# Substitutions in a nanobody against a Niabella porin family protein

Target, a Niabella porin family protein or one domain of it: MYIKKLTLAIAAVMSTVMMNAQSGLGIQAGVNFANVAGKDVSGAKLKTGFQVGVNYDLKMSEEFSLQPGLNYLQNGLKATGTFGDNTSSELKLNLPFLQLPILFKYHPEVSDGNKVILAAGPYASYGIGKIKASSGNMSETEDWGNINDGGFKRFDAGVKLIIGYELRNGLSLNLNGDLGLTRAVEDVKAHYSAFGITLGYRFK

Starting nanobody, numbered sequentially along its chain: EVKLVESGGGLVQPGGSLRLSCAASGSKNINVSMGWYRQTPGKQRDLVADIFFDGNTNYGDSVKGRFTISRDNTKNTVYLQMNSLKPEDTAVYYCYGYILFLGDYWGQGTQVTVSS

All structures and binding effects reported here were predicted, not measured.

## Step 1: I30->L and F52->R

The binder's I30 (CDR1) lay against target L91 and L93, and its F52 (CDR2) against target F83, S89, E90 and L91. The variant underperformed the starting design in silico. It could not be placed reliably; charged arginine may have suited that largely nonpolar patch poorly.

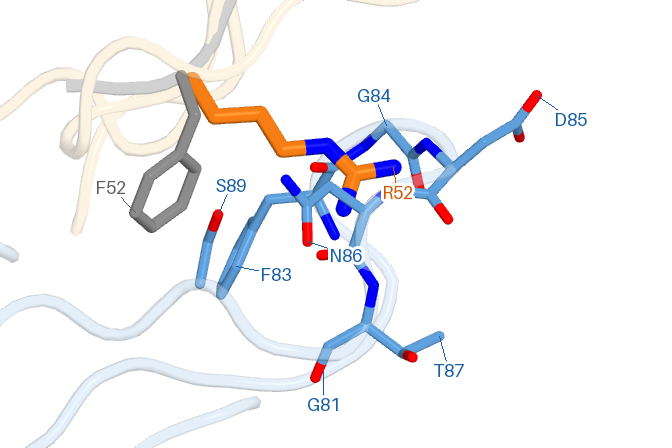
F52->R overlaid on the earlier pose near target F83 and S89, with the old side chain gray, the new orange and target residues blue. Each close-up shows one of several predicted models, with close polar atoms joined by dashes; some don't hold up in repeat predictions, and the text doesn't count them.

## Step 2: F52->L and Y98->F

F52 was changed along with Y98 (CDR3), which hydrogen-bonded to the backbone of target S42. This pair underperformed in silico. Its binding position was uncertain, and losing either the ring at 52 or the hydroxyl at 98 could have been responsible.

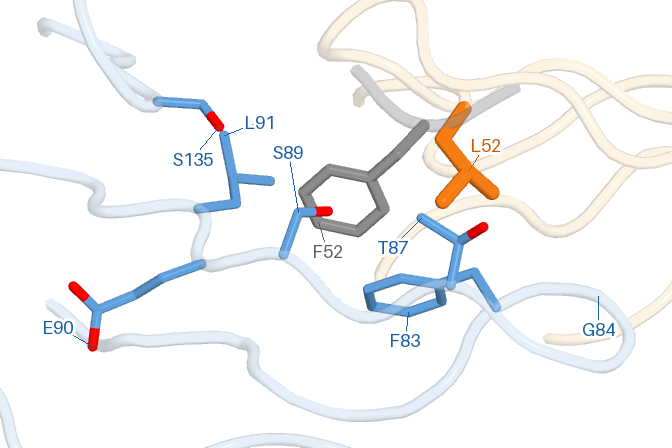
F52->L near target F83, S89 and L91.

## Step 3: N29->F and N58->E

N29 (CDR1) hydrogen-bonded to the backbone of target G151, while N58 (CDR2) grazed target D85. In silico, the variant matched the starting design and was not kept. F29 met target G151, F152 and V185, and E58 met target F83, but lost CDR3 contacts may have offset these gains.

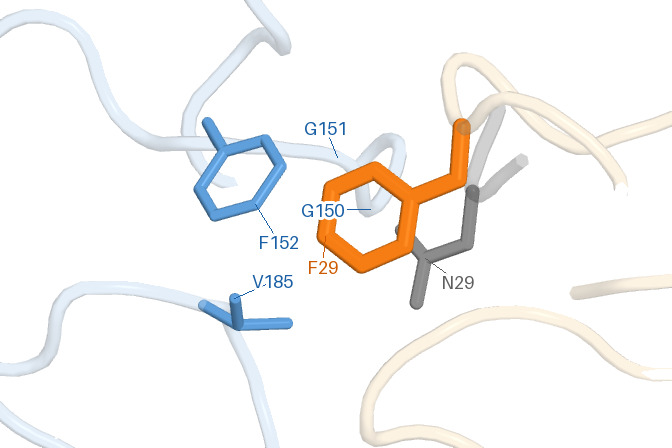
N29->F near target G151, F152 and V185.

## Step 4: F52->L and L102->K

Leucine again replaced F52, while lysine replaced L102 (CDR3), which brushed target V188. The result underperformed in silico. No dependable placement emerged, and the substitution shared with step 2 cast suspicion on leucine at 52.

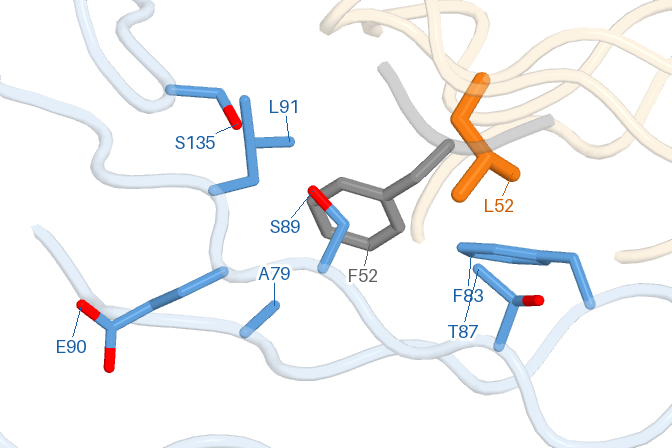
F52->L beside target F83, E90 and L91.

## Step 5: F53->Y and L102->R

F53 (CDR2) rested on target L91, A133 and E140; L102 was at the interface's margin. Together the substitutions outperformed the starting design in silico and were carried forward. Y53 kept target L91 and A133, while R102 made only glancing contacts. New hydrogen bonds from the binder's S27 and K28 to the target D149 backbone may have helped, although N29 lost its bond.

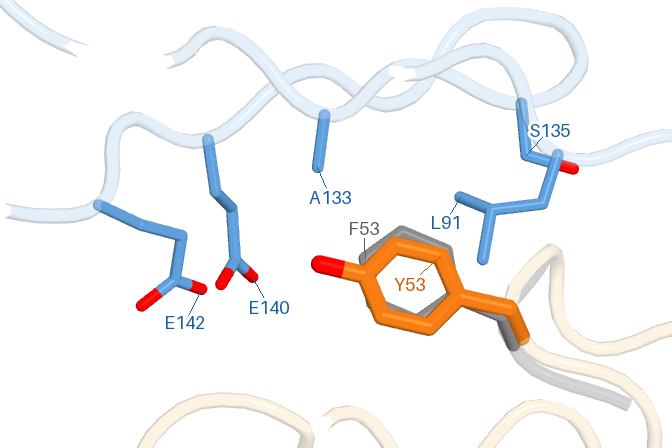
F53->Y near target L91, A133 and E140.

## Step 6: G26->N and F101->L

G26 (CDR1) had no stable contact, whereas F101 (CDR3) touched target V36, V41, L77, F152, V185 and V188. The variant outperformed the best design so far in silico and replaced it. N26 reached target D149, and L101 retained target V36, L77, F152 and V185. The smaller leucine perhaps let its neighbors settle: L100 gained target L93, and R102 hydrogen-bonded to the target G150 backbone.

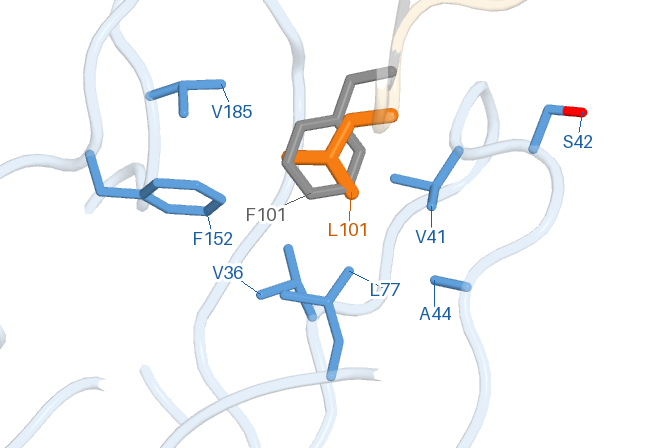
F101->L among target V36, L77, F152 and V185.

## Step 7: Y53->F and L101->K

Y53 sat on target L91 and A133, and L101 in the hydrophobic patch around target F152. In silico, this combination underperformed by a wide margin. F53 regained target E140. K101 hydrogen-bonded to the target V36 backbone but left target F152 and V185, plausibly because a charge was costly among nonpolar side chains.

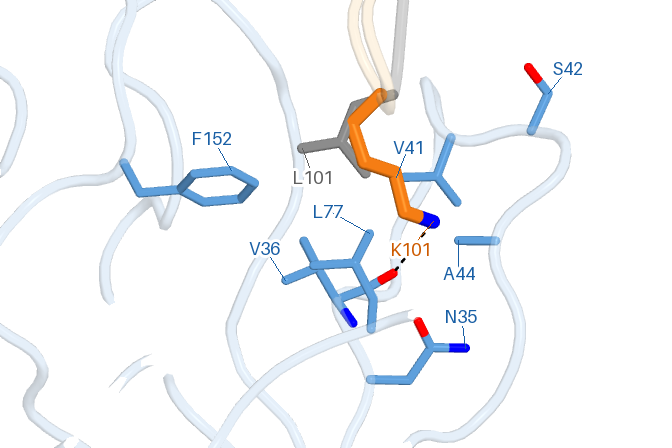
L101->K near target V36, V41 and L77.

## Step 8: N58->V and L101->F

N58 now leaned on target F83, and L101 still occupied its hydrophobic patch. The variant underperformed in silico. V58 kept target F83, and F101 added target V41 and V188, but L100 and R102 lost the L93 and G150 contacts gained in step 6. The larger ring may have displaced its neighbors.

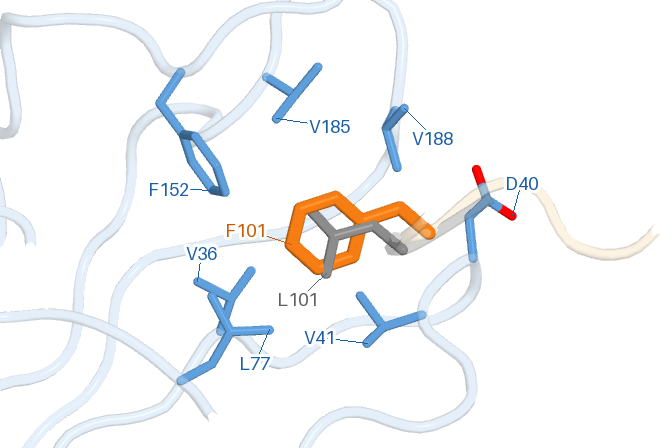
L101->F among target V41, F152 and V188.

## Step 9: F52->H and L100->Y

F52 covered target T80, G81, F83 and S89 through L91, while L100 (CDR3) contacted target L77, L93 and F152. The pair underperformed heavily in silico. H52 held only target F83 and S89, hydrogen-bonding to the latter, and Y100 bonded to the backbones of target L77, A79 and L91. These polar gains apparently did not repay reduced coverage at 52 or possible crowding at 100.

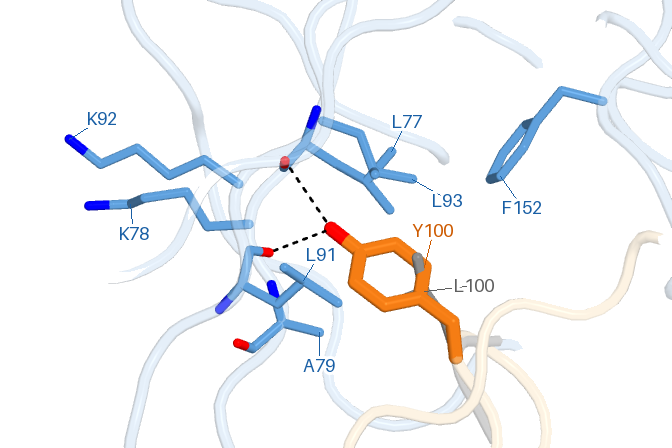
L100->Y near target L77, A79 and L91.

## Step 10: F52->N and Y53->M

Both neighboring CDR2 rings, which shared target L91, were replaced. The design underperformed severely in silico. M53 preserved tyrosine's partners, but N52 only skimmed target N86 through S88, making the vacated patch at 52 the likelier cause.

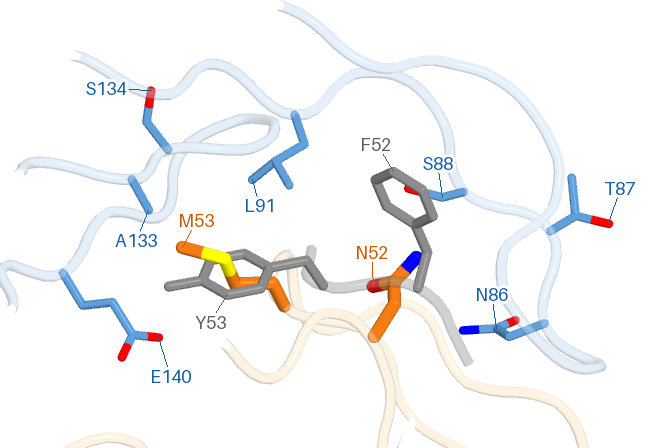
F52->N and Y53->M near target T87, L91 and A133.

## Step 11: N26->H and T57->F

N26 touched target D149, and T57 (CDR2) only brushed target F83. Performance in silico was about level, so neither substitution was retained. H26 kept that contact and hydrogen-bonded to the target N148 backbone, while F57 remained peripheral. The contacts did not explain why the added bond brought no gain.

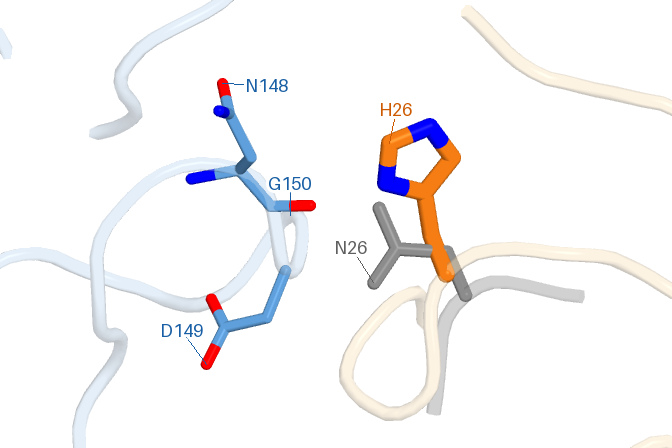
N26->H beside target N148 and D149.

## Step 12: I30->T and Y53->H

I30 lay against target L93, and Y53 against target L91 and A133. This variant underperformed the best design so far in silico. T30 held no lasting contact, and H53 traded target A133 for a hydrogen bond to target S135. Smaller, more polar residues probably covered these nonpolar surfaces less well.

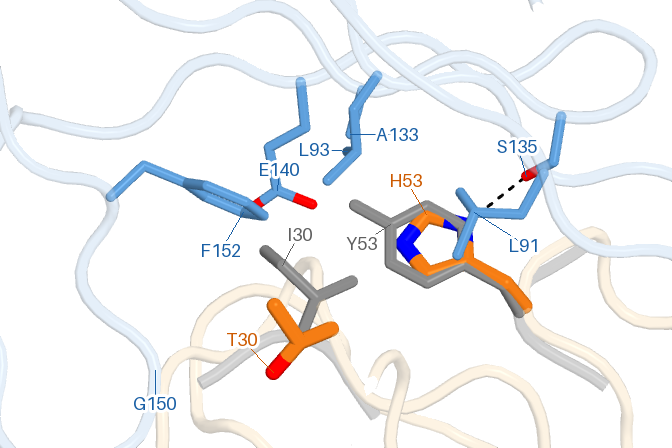
Y53->H and I30->T near target L91, L93 and S135.

## Step 13: F52->A and R102->F

F52 spanned its broad patch, while R102 bonded to the target G150 backbone, formed a salt bridge with target D187 and touched target V188. In silico, the substitutions underperformed. A52 scarcely reached target S89, and F102 lay on target V185, D187 and V188 without arginine's polar bonds. Either loss could have mattered.

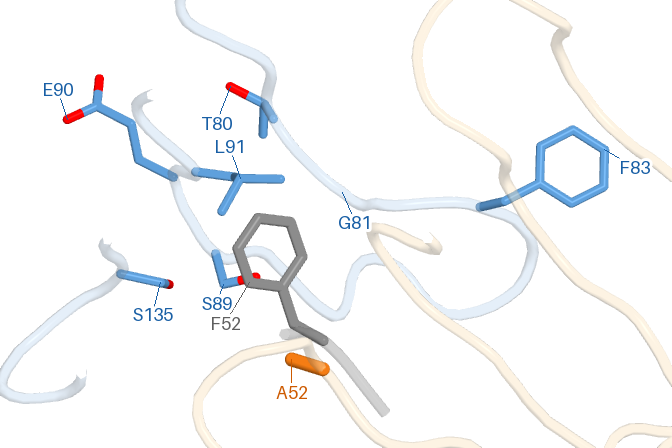
F52->A near target F83, S89 and L91.

## Step 14: V32->L and Y53->V

V32 (CDR1) contacted target A79, and Y53 bridged target L91 and A133. The resulting design underperformed in silico. L32 added target L91, but V53 lost target A133, and both CDR3 leucines lost contacts. Valine may have been too short, or L32 may have shifted the fit.

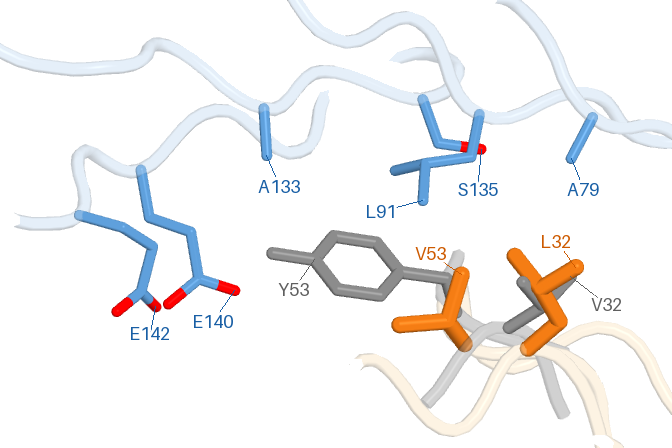
Y53->V and V32->L near target A79, L91 and A133.

## Step 15: Y53->H and Y98->R

Y53 was changed together with Y98, by then only lightly touching target S42 and G43. The pair underperformed in silico. H53 again lacked target A133, R98 merely grazed target T80 through T82, and F52 came off target F83. Thinner CDR2 packing was a plausible cause.

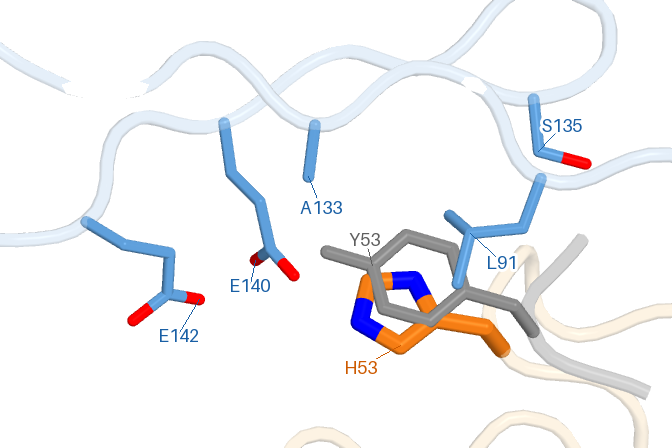
Y53->H near target L91 and A133.

## Step 16: G35->I and G55->R

Neither G35 (CDR1) nor G55 (CDR2) had a persistent target contact. In silico, the variant outperformed the best design so far and took its place. R55 formed a salt bridge with target E140, to which the binder's framework N73 now hydrogen-bonded. Charge pairing offered the simplest explanation, although I35, still without a stable contact, might have helped indirectly.

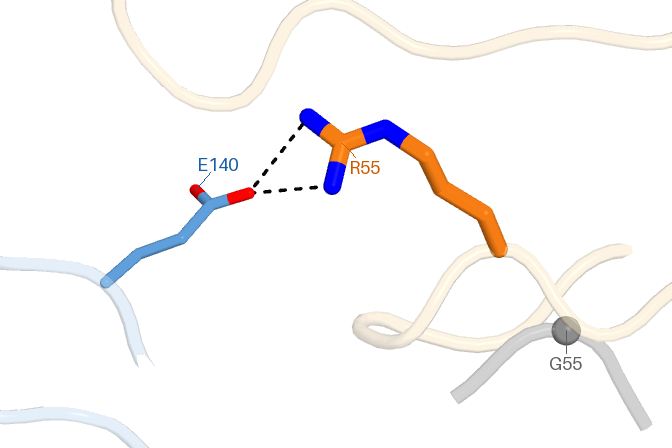
G55->R beside target E140.

## Step 17: N26->G and L101->F

N26 touched target D149, while L101 contacted target V36, F152 and V185 and shared a backbone hydrogen bond with target S42. Reverting both produced a design that underperformed greatly in silico. F101 touched more residues but lacked that bond, G26 left target D149, and K28 lost its backbone bond there. The reversal supported step 6 without separating its substitutions.

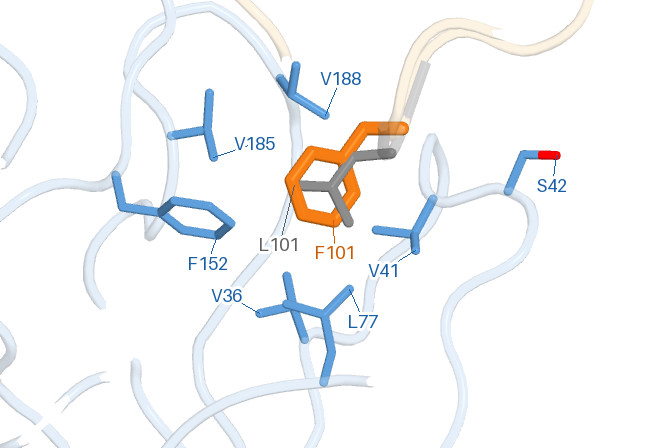
L101->F near target V36, S42 and F152.

## Step 18: S33->D and G103->F

S33 (CDR1) skimmed target G81, and G103 (CDR3) target S42. The variant roughly equaled the best design so far in silico and was not adopted. D33 hydrogen-bonded to target T82 and F83, and F103 settled against target S42. The binder's D50 and F52 both left target F83, suggesting an exchange of contacts with no net benefit.

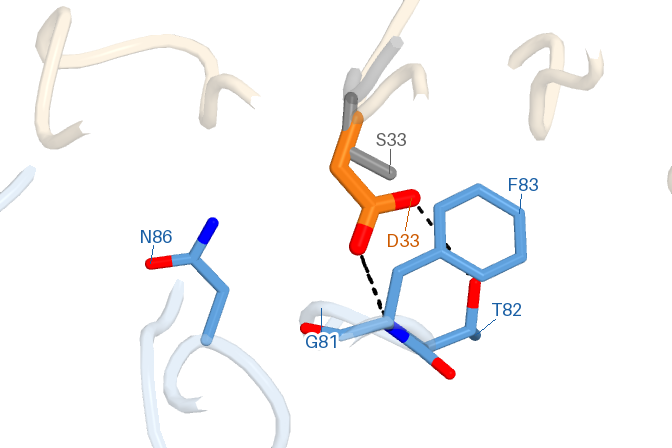
S33->D near target G81, T82 and F83.

## What the predictions favored

The best design came from step 16 and carried G26->N, G35->I, F53->Y, G55->R, F101->L and L102->R. It far outperformed the start in silico, with moderate confidence in its modelled interface.

Final sequence: EVKLVESGGGLVQPGGSLRLSCAASNSKNINVSMIWYRQTPGKQRDLVADIFYDRNTNYGDSVKGRFTISRDNTKNTVYLQMNSLKPEDTAVYYCYGYILLRGDYWGQGTQVTVSS

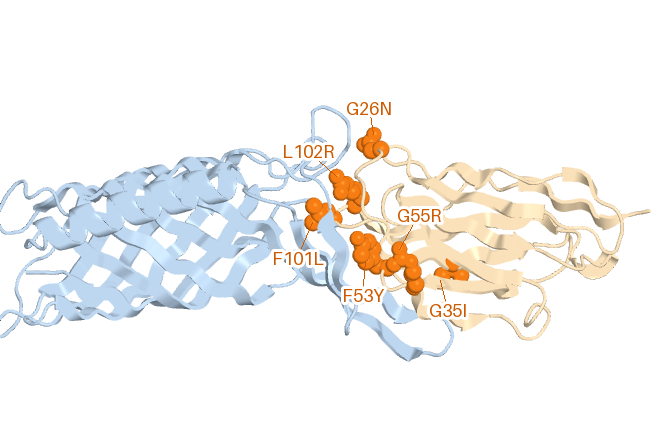
The final complex, with the target pale blue, the binder pale orange and substituted side chains as orange spheres.

Because substitutions came in pairs, individual preferences remained inferences. The predictions favored a hydrophobic center: binder F52 over target F83 and S89 through L91, Y53 across target L91 and A133, L100 against target L77, L93 and F152, and L101 against target V36, F152 and V185.

Around it, they favored polar and positively charged partners for the target's acidic residues: binder N26 and K28 at target D149, R55 at target E140, and R102 at target D187.

They argued against replacing F52 or Y53, putting lysine or phenylalanine at binder position 101, and trading nonpolar coverage for extra hydrogen bonds. More contacts alone did not ensure better predicted binding.